# Notebook: a minibinder against a putative universal stress protein

One glutamate stands out on the target, a putative universal stress protein from Bacteria. It sits in a strand between valine and isoleucine, a lone acid among greasy neighbors. A partner here has to cover apolar surface and still offer something to a charge. Loops and helices around the strand add lysines, more acids and a small alanine patch.

The binder is a 66-residue minibinder. Nothing here was tested at the bench: the structures are computed, and every effect on binding is a model's prediction.

Target sequence: MKVLVAVDGSECSSHAVDALLERLWAKGTEFMVLSVNEPIYYEYAVPTSSAYVEQLNEARLEFKNYLSKLVIGVAGKIKEKLGIDAETRVAEGSIAESIVDEAESWNADLIVMGSHGRKGLQKFILGSVAEKVATHAPCSVEIVKTKQHETK

Starting binder sequence: MSKKLTPISEPRSAEFEDPESGNTVTITAQRERDDDGEEWWRLLFVPDGNIPAELLNEGADYLVSQ

Computed backbone of the complex, before any changes:
Amino acid sequence: MKVLVAVDGSECSSHAVDALLERLWAKGTEFMVLSVNEPIYYEYAVPTSSAYVEQLNEARLEFKNYLSKLVIGVAGKIKEKLGIDAETRVAEGSIAESIVDEAESWNADLIVMGSHGRKGLQKFILGSVAEKVATHAPCSVEIVKTKQHETK
Amino acid sequence: MSKKLTPISEPRSAEFEDPESGNTVTITAQRERDDDGEEWWRLLFVPDGNIPAELLNEGADYLVSQ
């Protein structure tokens, strides 16, 4: 069984990892820990100055480094608790599309991810990323949703 | 840091059908509690074909509203 674990450092994704670590998995189960770095250039903005562009690039690199540490840390937890050497990857691009594409190319049997909490009148159970993944995934999707008592 | 998630309800499961395609999704929902006492939903989506987002949202909302 091949399990793709999508993480972004949110409370939801952290709880999805915690749930994963407390379960029994069939022998031979493989894990990949994926995070996605969504680049700013998907919104074409006219550069205003070289210094501003350099600050944006530094922020993007720092965030990519953060995501790299995040997936390695989660893989470390999987190794510690389950004894499995998980693969790690940081993809570039649209978050939901990247998760679905990786699940397809890696031939995942299950995607595990967190959901975004809702604000207001409980209009949506799923965050927009989780909705798109569940809609388009080539496999089963497990989603861990944050607190039900979010703002009403 | 690792938190223990403890089920606090029986799983609820239902199958939802898209009338246009005939494709289905089985949705299972279960409440869990962490070590801090916070409550969470665990949702499992098992599709049989492409499923419109509206069906996923309505199905999930139905199960968590029980």

The glutamate is target Glu142, flanked by Val141 and Ile143. The starting binder has no trustworthy predicted placement on the target, so its first contacts are unknown. Each candidate below is compared with the running best, which at first is this starting design.

## K3R and L44M

This candidate changes binder Lys3, in a loop, to arginine and binder Leu44, in strand 4, to methionine. What either old residue touches can't be said. Both changes are conservative: one keeps a positive charge, the other an apolar side chain.

Under K3R and L44M, predicted affinity for the target goes down. The new residues have no reliable placement either, so the contacts offer no explanation. The running best stays the starting design.

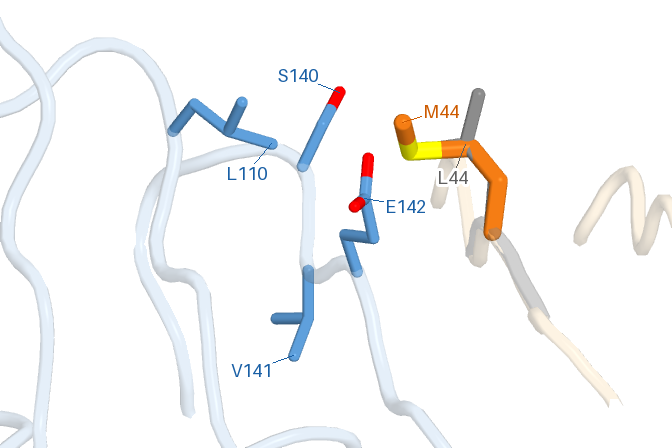
Close-up of L44M, with the old side chain gray, the new one orange and target residues blue, including Val141 and Glu142. Only one of the repeated predictions is pictured each time, with dashes for its possible hydrogen bonds; a bond that most other predictions lack is treated as absent in the text.

## D34A and L44Y

Binder Asp34, in strand 3, becomes alanine, losing its charge. Binder Leu44 becomes tyrosine, gaining an aromatic ring and a hydroxyl. The old contacts are again unknown.

Carrying D34A and L44Y, the binder is probably a weaker binder than the running best. The model still gives no dependable pose, and the cause stays open. Neither change is kept.

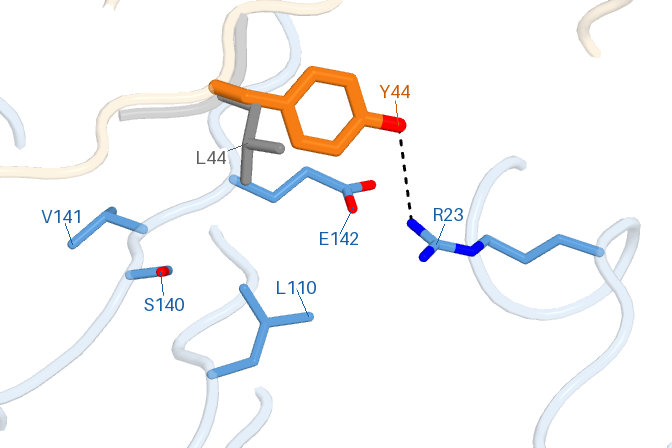
Close-up of L44Y, with target residues Arg23, Leu110, Val141 and Glu142 among those drawn.

## L56I

A single change turns binder Leu56, in helix 1, into isoleucine. The two side chains are equally greasy and equal in atom count, but isoleucine branches closer to the backbone. The old residue's contacts are unknown.

Our calculations indicate that L56I strongly favors complex formation with the target. The model now places the binder with confidence, and Ile56 rests against target Ala134. An apolar side chain plausibly suits that alanine, but leucine is apolar too, so the size of the gain isn't explained. L56I becomes part of the running best.

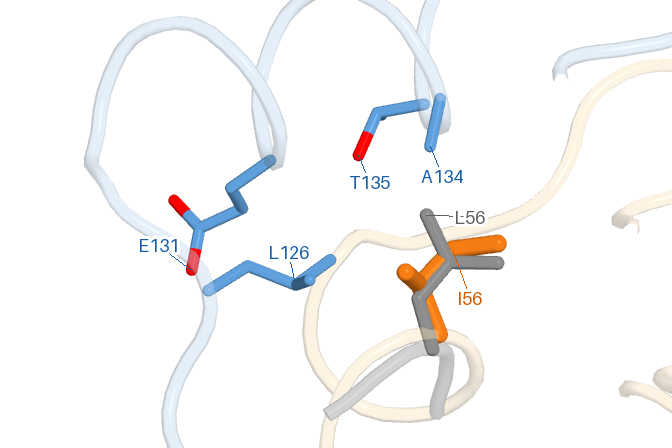
Close-up of L56I, with target residues Leu126, Glu131, Ala134 and Thr135.

## W41V and P47K

Both changes fall in strand 4 of the binder. Trp41 lies against target Phe124 and Lys147 and shares a backbone hydrogen bond with Lys145. Pro47 sits against target Cys139. They become valine and lysine.

The predicted binding call for W41V with P47K against the target is a gain. Val41 keeps all of tryptophan's listed contacts. Lys47 touches Ala134, and its side chain hydrogen bonds to the backbone of Ala134, Thr135 and Ala137. Proline's side chain can't form such bonds, which may be what helps, though the two changes were not tested apart. Both carry forward.

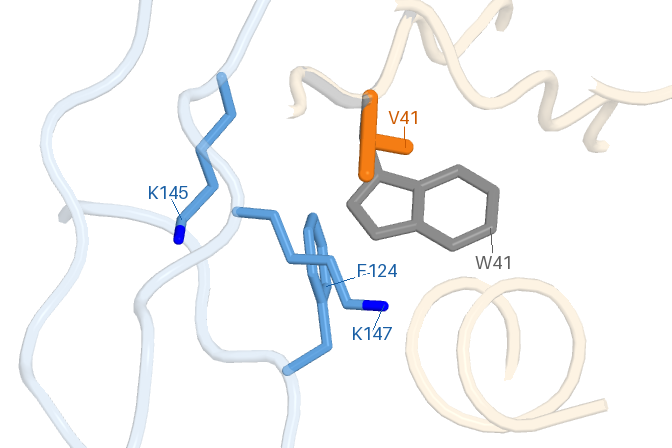
Close-up of W41V, with target residues Phe124, Lys145 and Lys147.

## R31Y, L43T and K47N

Binder Arg31, in strand 3, sits near target Lys147, positive beside positive. Leu43 covers target Phe124 and has a backbone hydrogen bond with Ile143. Lys47 holds the loop backbone described above. This candidate makes them tyrosine, threonine and asparagine.

The entry for R31Y, L43T and K47N lists its predicted effect on binding as strongly unfavorable. The model no longer trusts any placement. Threonine offers less apolar surface than leucine, which may contribute, but three changes arrive together and none can be singled out. The running best is unchanged.

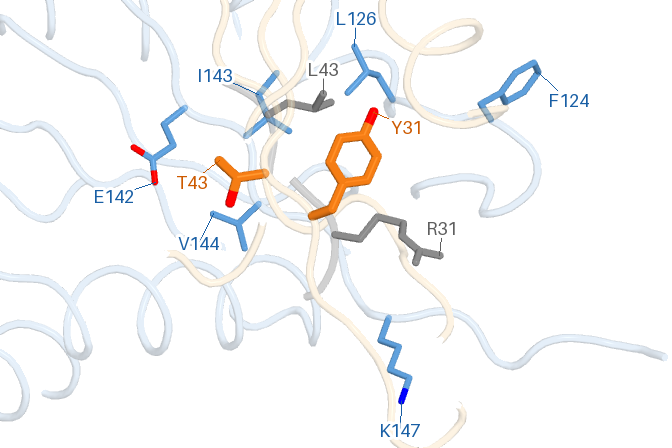
Close-up of L43T and R31Y, with target residues Phe124, Ile143 and Lys147 among those drawn.

## F45S, N50D and A60L

Binder Phe45, in strand 4, covers target Ala134, Val141 and Ile143 and pairs with Val141 through a backbone hydrogen bond. Asn50, in a loop, lightly meets Thr135 and His136. Ala60, in helix 1, lies against Phe124. They become serine, aspartate and leucine.

Under F45S, N50D and A60L, predicted affinity for the target goes down sharply. No reliable pose remains. Serine is small and polar where phenylalanine covered apolar residues, a likely cost, though the other two changes may share it. All three are dropped.

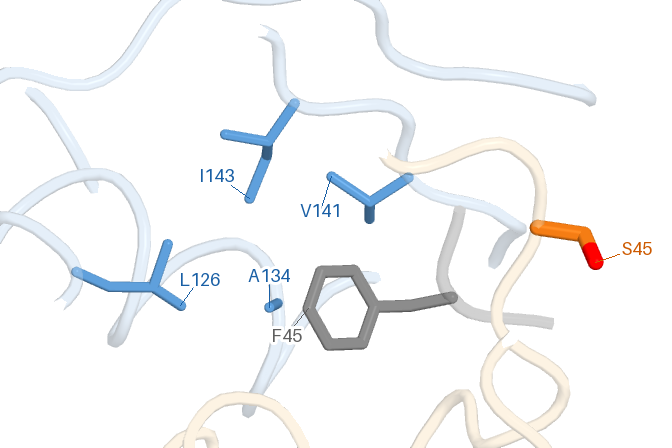
Close-up of F45S, laid onto the earlier design's pose, with target residues Leu126, Ala134, Val141 and Ile143.

## I56K

Binder Ile56, the residue resting against target Ala134, becomes lysine. Nothing else changes.

Carrying I56K, the binder is probably a far weaker binder than the running best. The confident placement disappears. A charged side chain is probably a poor match for the apolar alanine, and since this change stands alone, the predicted loss belongs to it. Isoleucine stays.

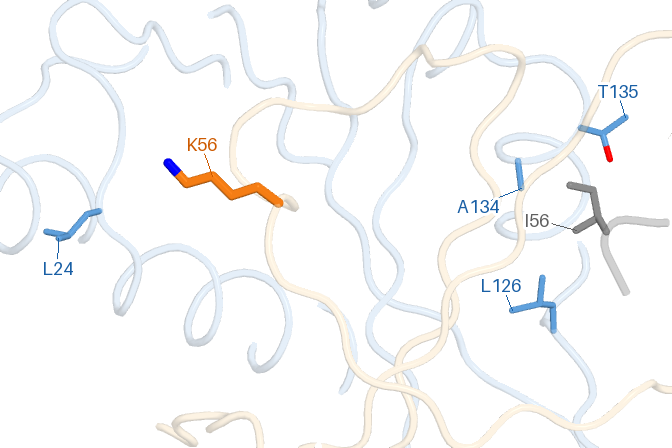
Close-up of I56K, laid onto the earlier design's pose, with target residues Leu24, Leu126, Ala134 and Thr135.

## L43V and L44W

Two neighbors in strand 4 change. Leu43 touches target Phe124 and pairs with Ile143 through the backbone; it becomes valine. Leu44 lies against target Glu142; it becomes tryptophan.

Our calculations indicate that L43V with L44W strongly disfavors complex formation with the target. Yet Val43 keeps leucine's contacts, and Trp44 even adds a hydrogen bond to Glu142. Elsewhere, binder Glu39 loses its contact with Lys147, and Lys47 loses its bond to the Thr135 backbone. Tryptophan's bulk may disturb these neighbors, but the contacts don't prove it. Neither change is kept.

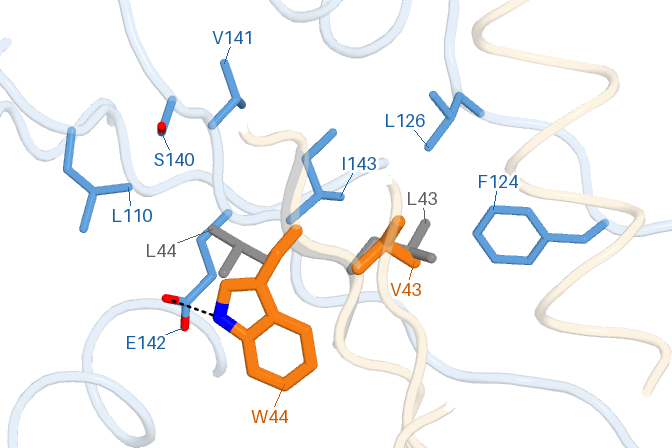
Close-up of L43V and L44W, with target residues Phe124, Glu142 and Ile143 among those drawn.

## L43Y and K47I

Leu43, against target Phe124, becomes tyrosine. Lys47, whose side chain bonds to the backbone of Ala134, Thr135 and Ala137, becomes isoleucine.

The predicted binding call for L43Y with K47I against the target is a large loss. The pose is no longer dependable. Isoleucine's side chain can't hydrogen bond, so the loop backbone probably loses its partner; tyrosine's share is unknown. The running best keeps Leu43 and Lys47.

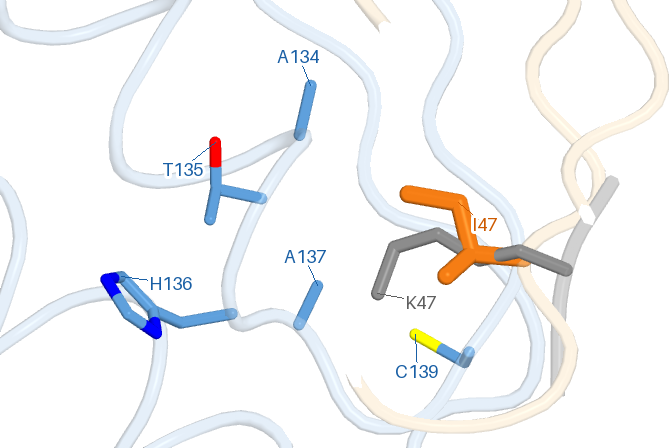
Close-up of K47I, laid onto the earlier design's pose, with target residues Ala134, Thr135, Ala137 and Cys139 among those drawn.

## I51S and N57I

Binder Ile51, in a loop, has a backbone hydrogen bond with target Thr135. Asn57, in helix 1, touches target Glu131 and hydrogen bonds to it. They become serine and isoleucine.

The entry for I51S with N57I lists its predicted effect on binding as strongly unfavorable. Neither new residue has a trusted position. Putting an apolar side chain beside charged Glu131 is a plausible cost, but the pair can't be separated. Both changes are set aside.

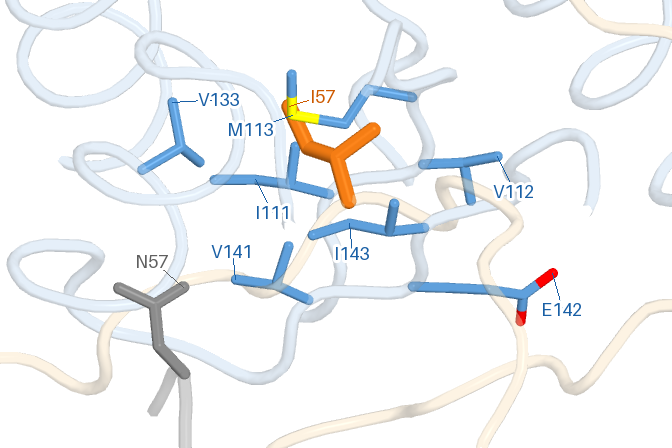
Close-up of N57I, laid onto the earlier design's pose, with target residues Val133, Val141, Glu142 and Ile143 among those drawn.

## R31F and I51V

Arg31, the positive charge near target Lys147, becomes phenylalanine. Ile51, with its backbone bond to Thr135, becomes valine.

Under R31F and I51V, predicted affinity for the target goes up. Phe31 now lies against Lys147, while Val51 only grazes Thr135. Binder Leu5 gains Ala19, Val41 gains Lys145 and Arg42 gains Val144; Phe45 loses Val141 and Lys47 loses its contact with Ala134. Removing a like charge beside Lys147 may help, though I51V came along with it. Both join the running best.

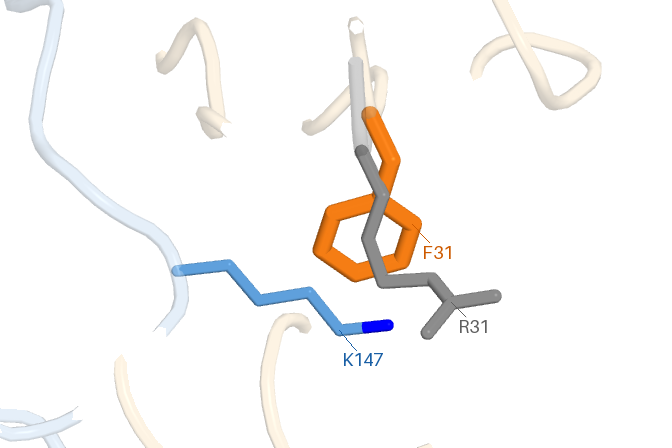
Close-up of R31F, with target residue Lys147.

## R42L, F45P and A60D

Binder Arg42, in strand 4, forms a salt bridge with target Glu142 and touches Val144, though it also sits near the like charge of Arg23. Phe45 covers Ala134 and Ile143 and pairs with Val141 through the backbone. Ala60 lies against Phe124. They become leucine, proline and aspartate.

Carrying R42L, F45P and A60D, the binder is probably a much weaker binder than the running best. No confident pose survives. Leucine has no charge to pair with Glu142, one possible cause among three changes. None is kept.

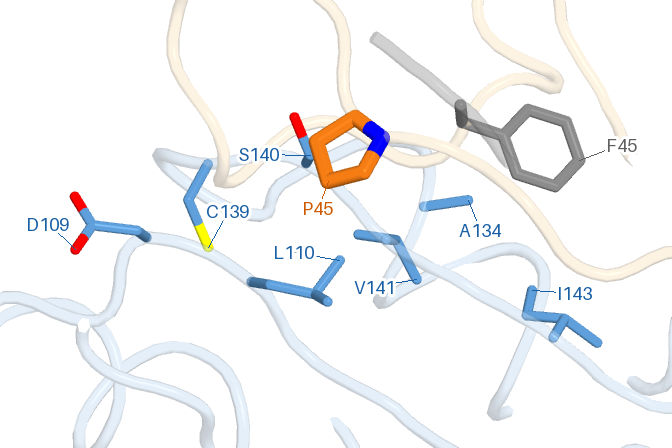
Close-up of F45P, laid onto the earlier design's pose, with target residues Ala134, Ser140, Val141 and Ile143 among those drawn.

## S2P

Binder Ser2, in a loop near the chain's start, grazes target Asp18 and Lys77. It alone changes, to proline.

Our calculations indicate that S2P is roughly neutral toward complex formation with the target. Pro2 still grazes Asp18 but not Lys77, and binder Asp34 no longer sits near the like charge of Glu11. So slight a contact probably leaves little to lose. The running best keeps Ser2.

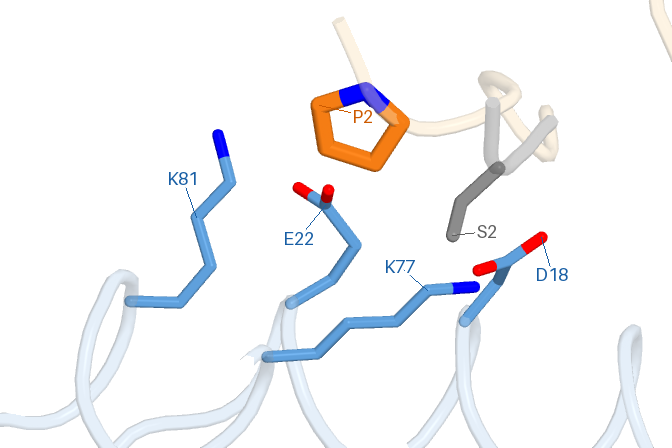
Close-up of S2P, with target residues Asp18, Glu22, Lys77 and Lys81.

## K4E and P52H

Two loop residues with light contacts change. Binder Lys4 comes near target Glu22 and becomes glutamate. Pro52 skims Thr135 and becomes histidine.

The predicted binding call for K4E with P52H against the target is a large loss. The model finds no reliable pose. Glutamate would set acid beside acid at Glu22, a plausible penalty, but such light contacts hardly account for the size of the drop. Both changes are dropped.

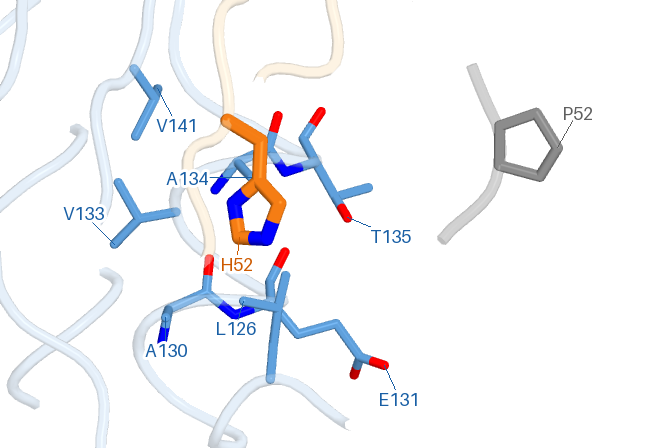
Close-up of P52H, laid onto the earlier design's pose, with target residues Glu131, Ala134 and Thr135 among those drawn.

## L43F, N57D and D61E

Leu43 touches target Phe124 and pairs with Ile143 through the backbone. Asn57 hydrogen bonds to Glu131. Asp61, in helix 1, touches Lys123 and Phe124, and its side chain bonds to the backbone of Phe124. They become phenylalanine, aspartate and glutamate.

The entry for L43F, N57D and D61E lists its predicted effect on binding as favorable. Phe43 keeps the backbone bond and now covers Ile125 and Leu126, while binder Val64 gains Ile125. Asp57 still touches Glu131, but as a like charge, and Glu61 only brushes Ile125. Val41 loses Phe124, and Asp34 loses His15 and its closeness to Glu11. Phenylalanine's larger apolar surface is the likeliest help, though untested alone. All three carry forward.

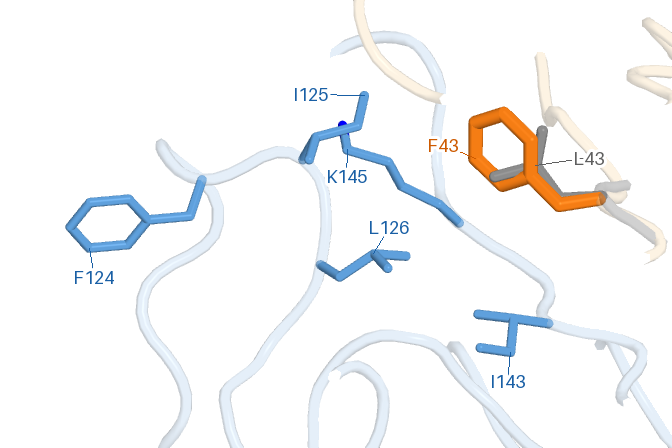
Close-up of L43F, with target residues Phe124, Ile125, Leu126 and Ile143 among those drawn.

## F31M and E39R

Phe31 lies against target Lys147. Glu39, in strand 4, meets the same lysine through contact, a salt bridge and a backbone hydrogen bond. They become methionine and arginine.

Under F31M and E39R, predicted affinity for the target goes down. Met31 still touches Lys147, but Arg39 keeps only the backbone bond. Swapping an attracting acid for a like charge probably hurts, though F31M may contribute. Neither is kept.

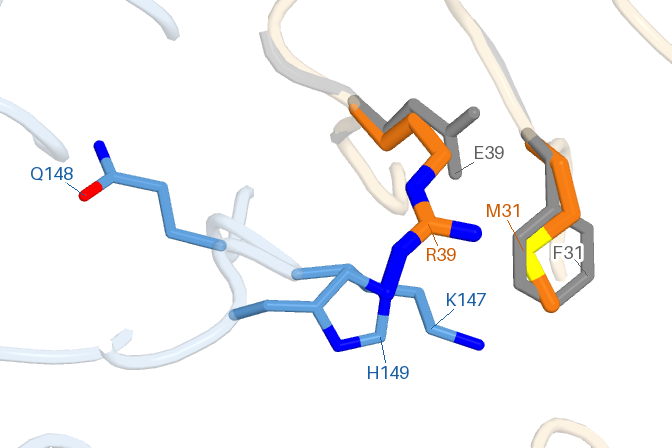
Close-up of E39R and F31M, with target residues Lys147, Gln148 and His149.

## The overall best

The best design is the one reached with L43F, N57D and D61E, on top of L56I, W41V, P47K, R31F and I51V. It is predicted to bind far better than the start, with a confident modelled interface.

Final binder sequence: MSKKLTPISEPRSAEFEDPESGNTVTITAQFERDDDGEEWVRFLFVKDGNVPAELIDEGAEYLVSQ

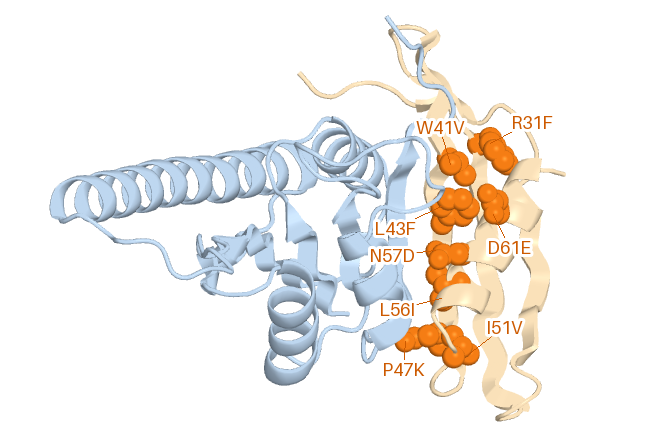
The whole final complex, target pale blue and binder pale orange, with side chains that differ from the start shown as orange spheres.

## What this target wants from a binder

The predictions favor a strand that pairs with the target's 141–147 stretch through its backbone while its side chains match a mixed surface. Binder positions 39, 41, 43 and 45 supply that pairing. At 43 and 45, apolar side chains suit the surface around Ile125, Leu126, Ala134 and Ile143; phenylalanine serves at both, while polar or proline replacements appear only in losing combinations. Trp40, never varied, covers Glu11, Cys12, His15 and the strand from Val144 to Thr146.

Charge should be matched to its place. An acid at 39 suits Lys147, and a base at 42 suits Glu142, though each was challenged only alongside other changes. At 31, an aromatic side chain beside Lys147 looks preferable to a positive one, with the same caution. Lysine at 47 can reach the loop backbone from Ala134 to Ala137; its asparagine and isoleucine replacements both came in losing groups.

On the helix, position 56 gives the clearest lesson: isoleucine is favored against Ala134, and lysine is strongly disfavored. Nearby, Ala60 and Val64 offer small apolar contacts to Ile125. Position 57 tolerates aspartate within a winning group, but its like charge beside Glu131 remains a possible weakness.

The predictions advise against burying charge against the alanine patch, shrinking the apolar residues at 43 and 45, or placing like charges together. Replacing Leu44 has not paid off in any combination tried, for reasons the contacts leave unclear.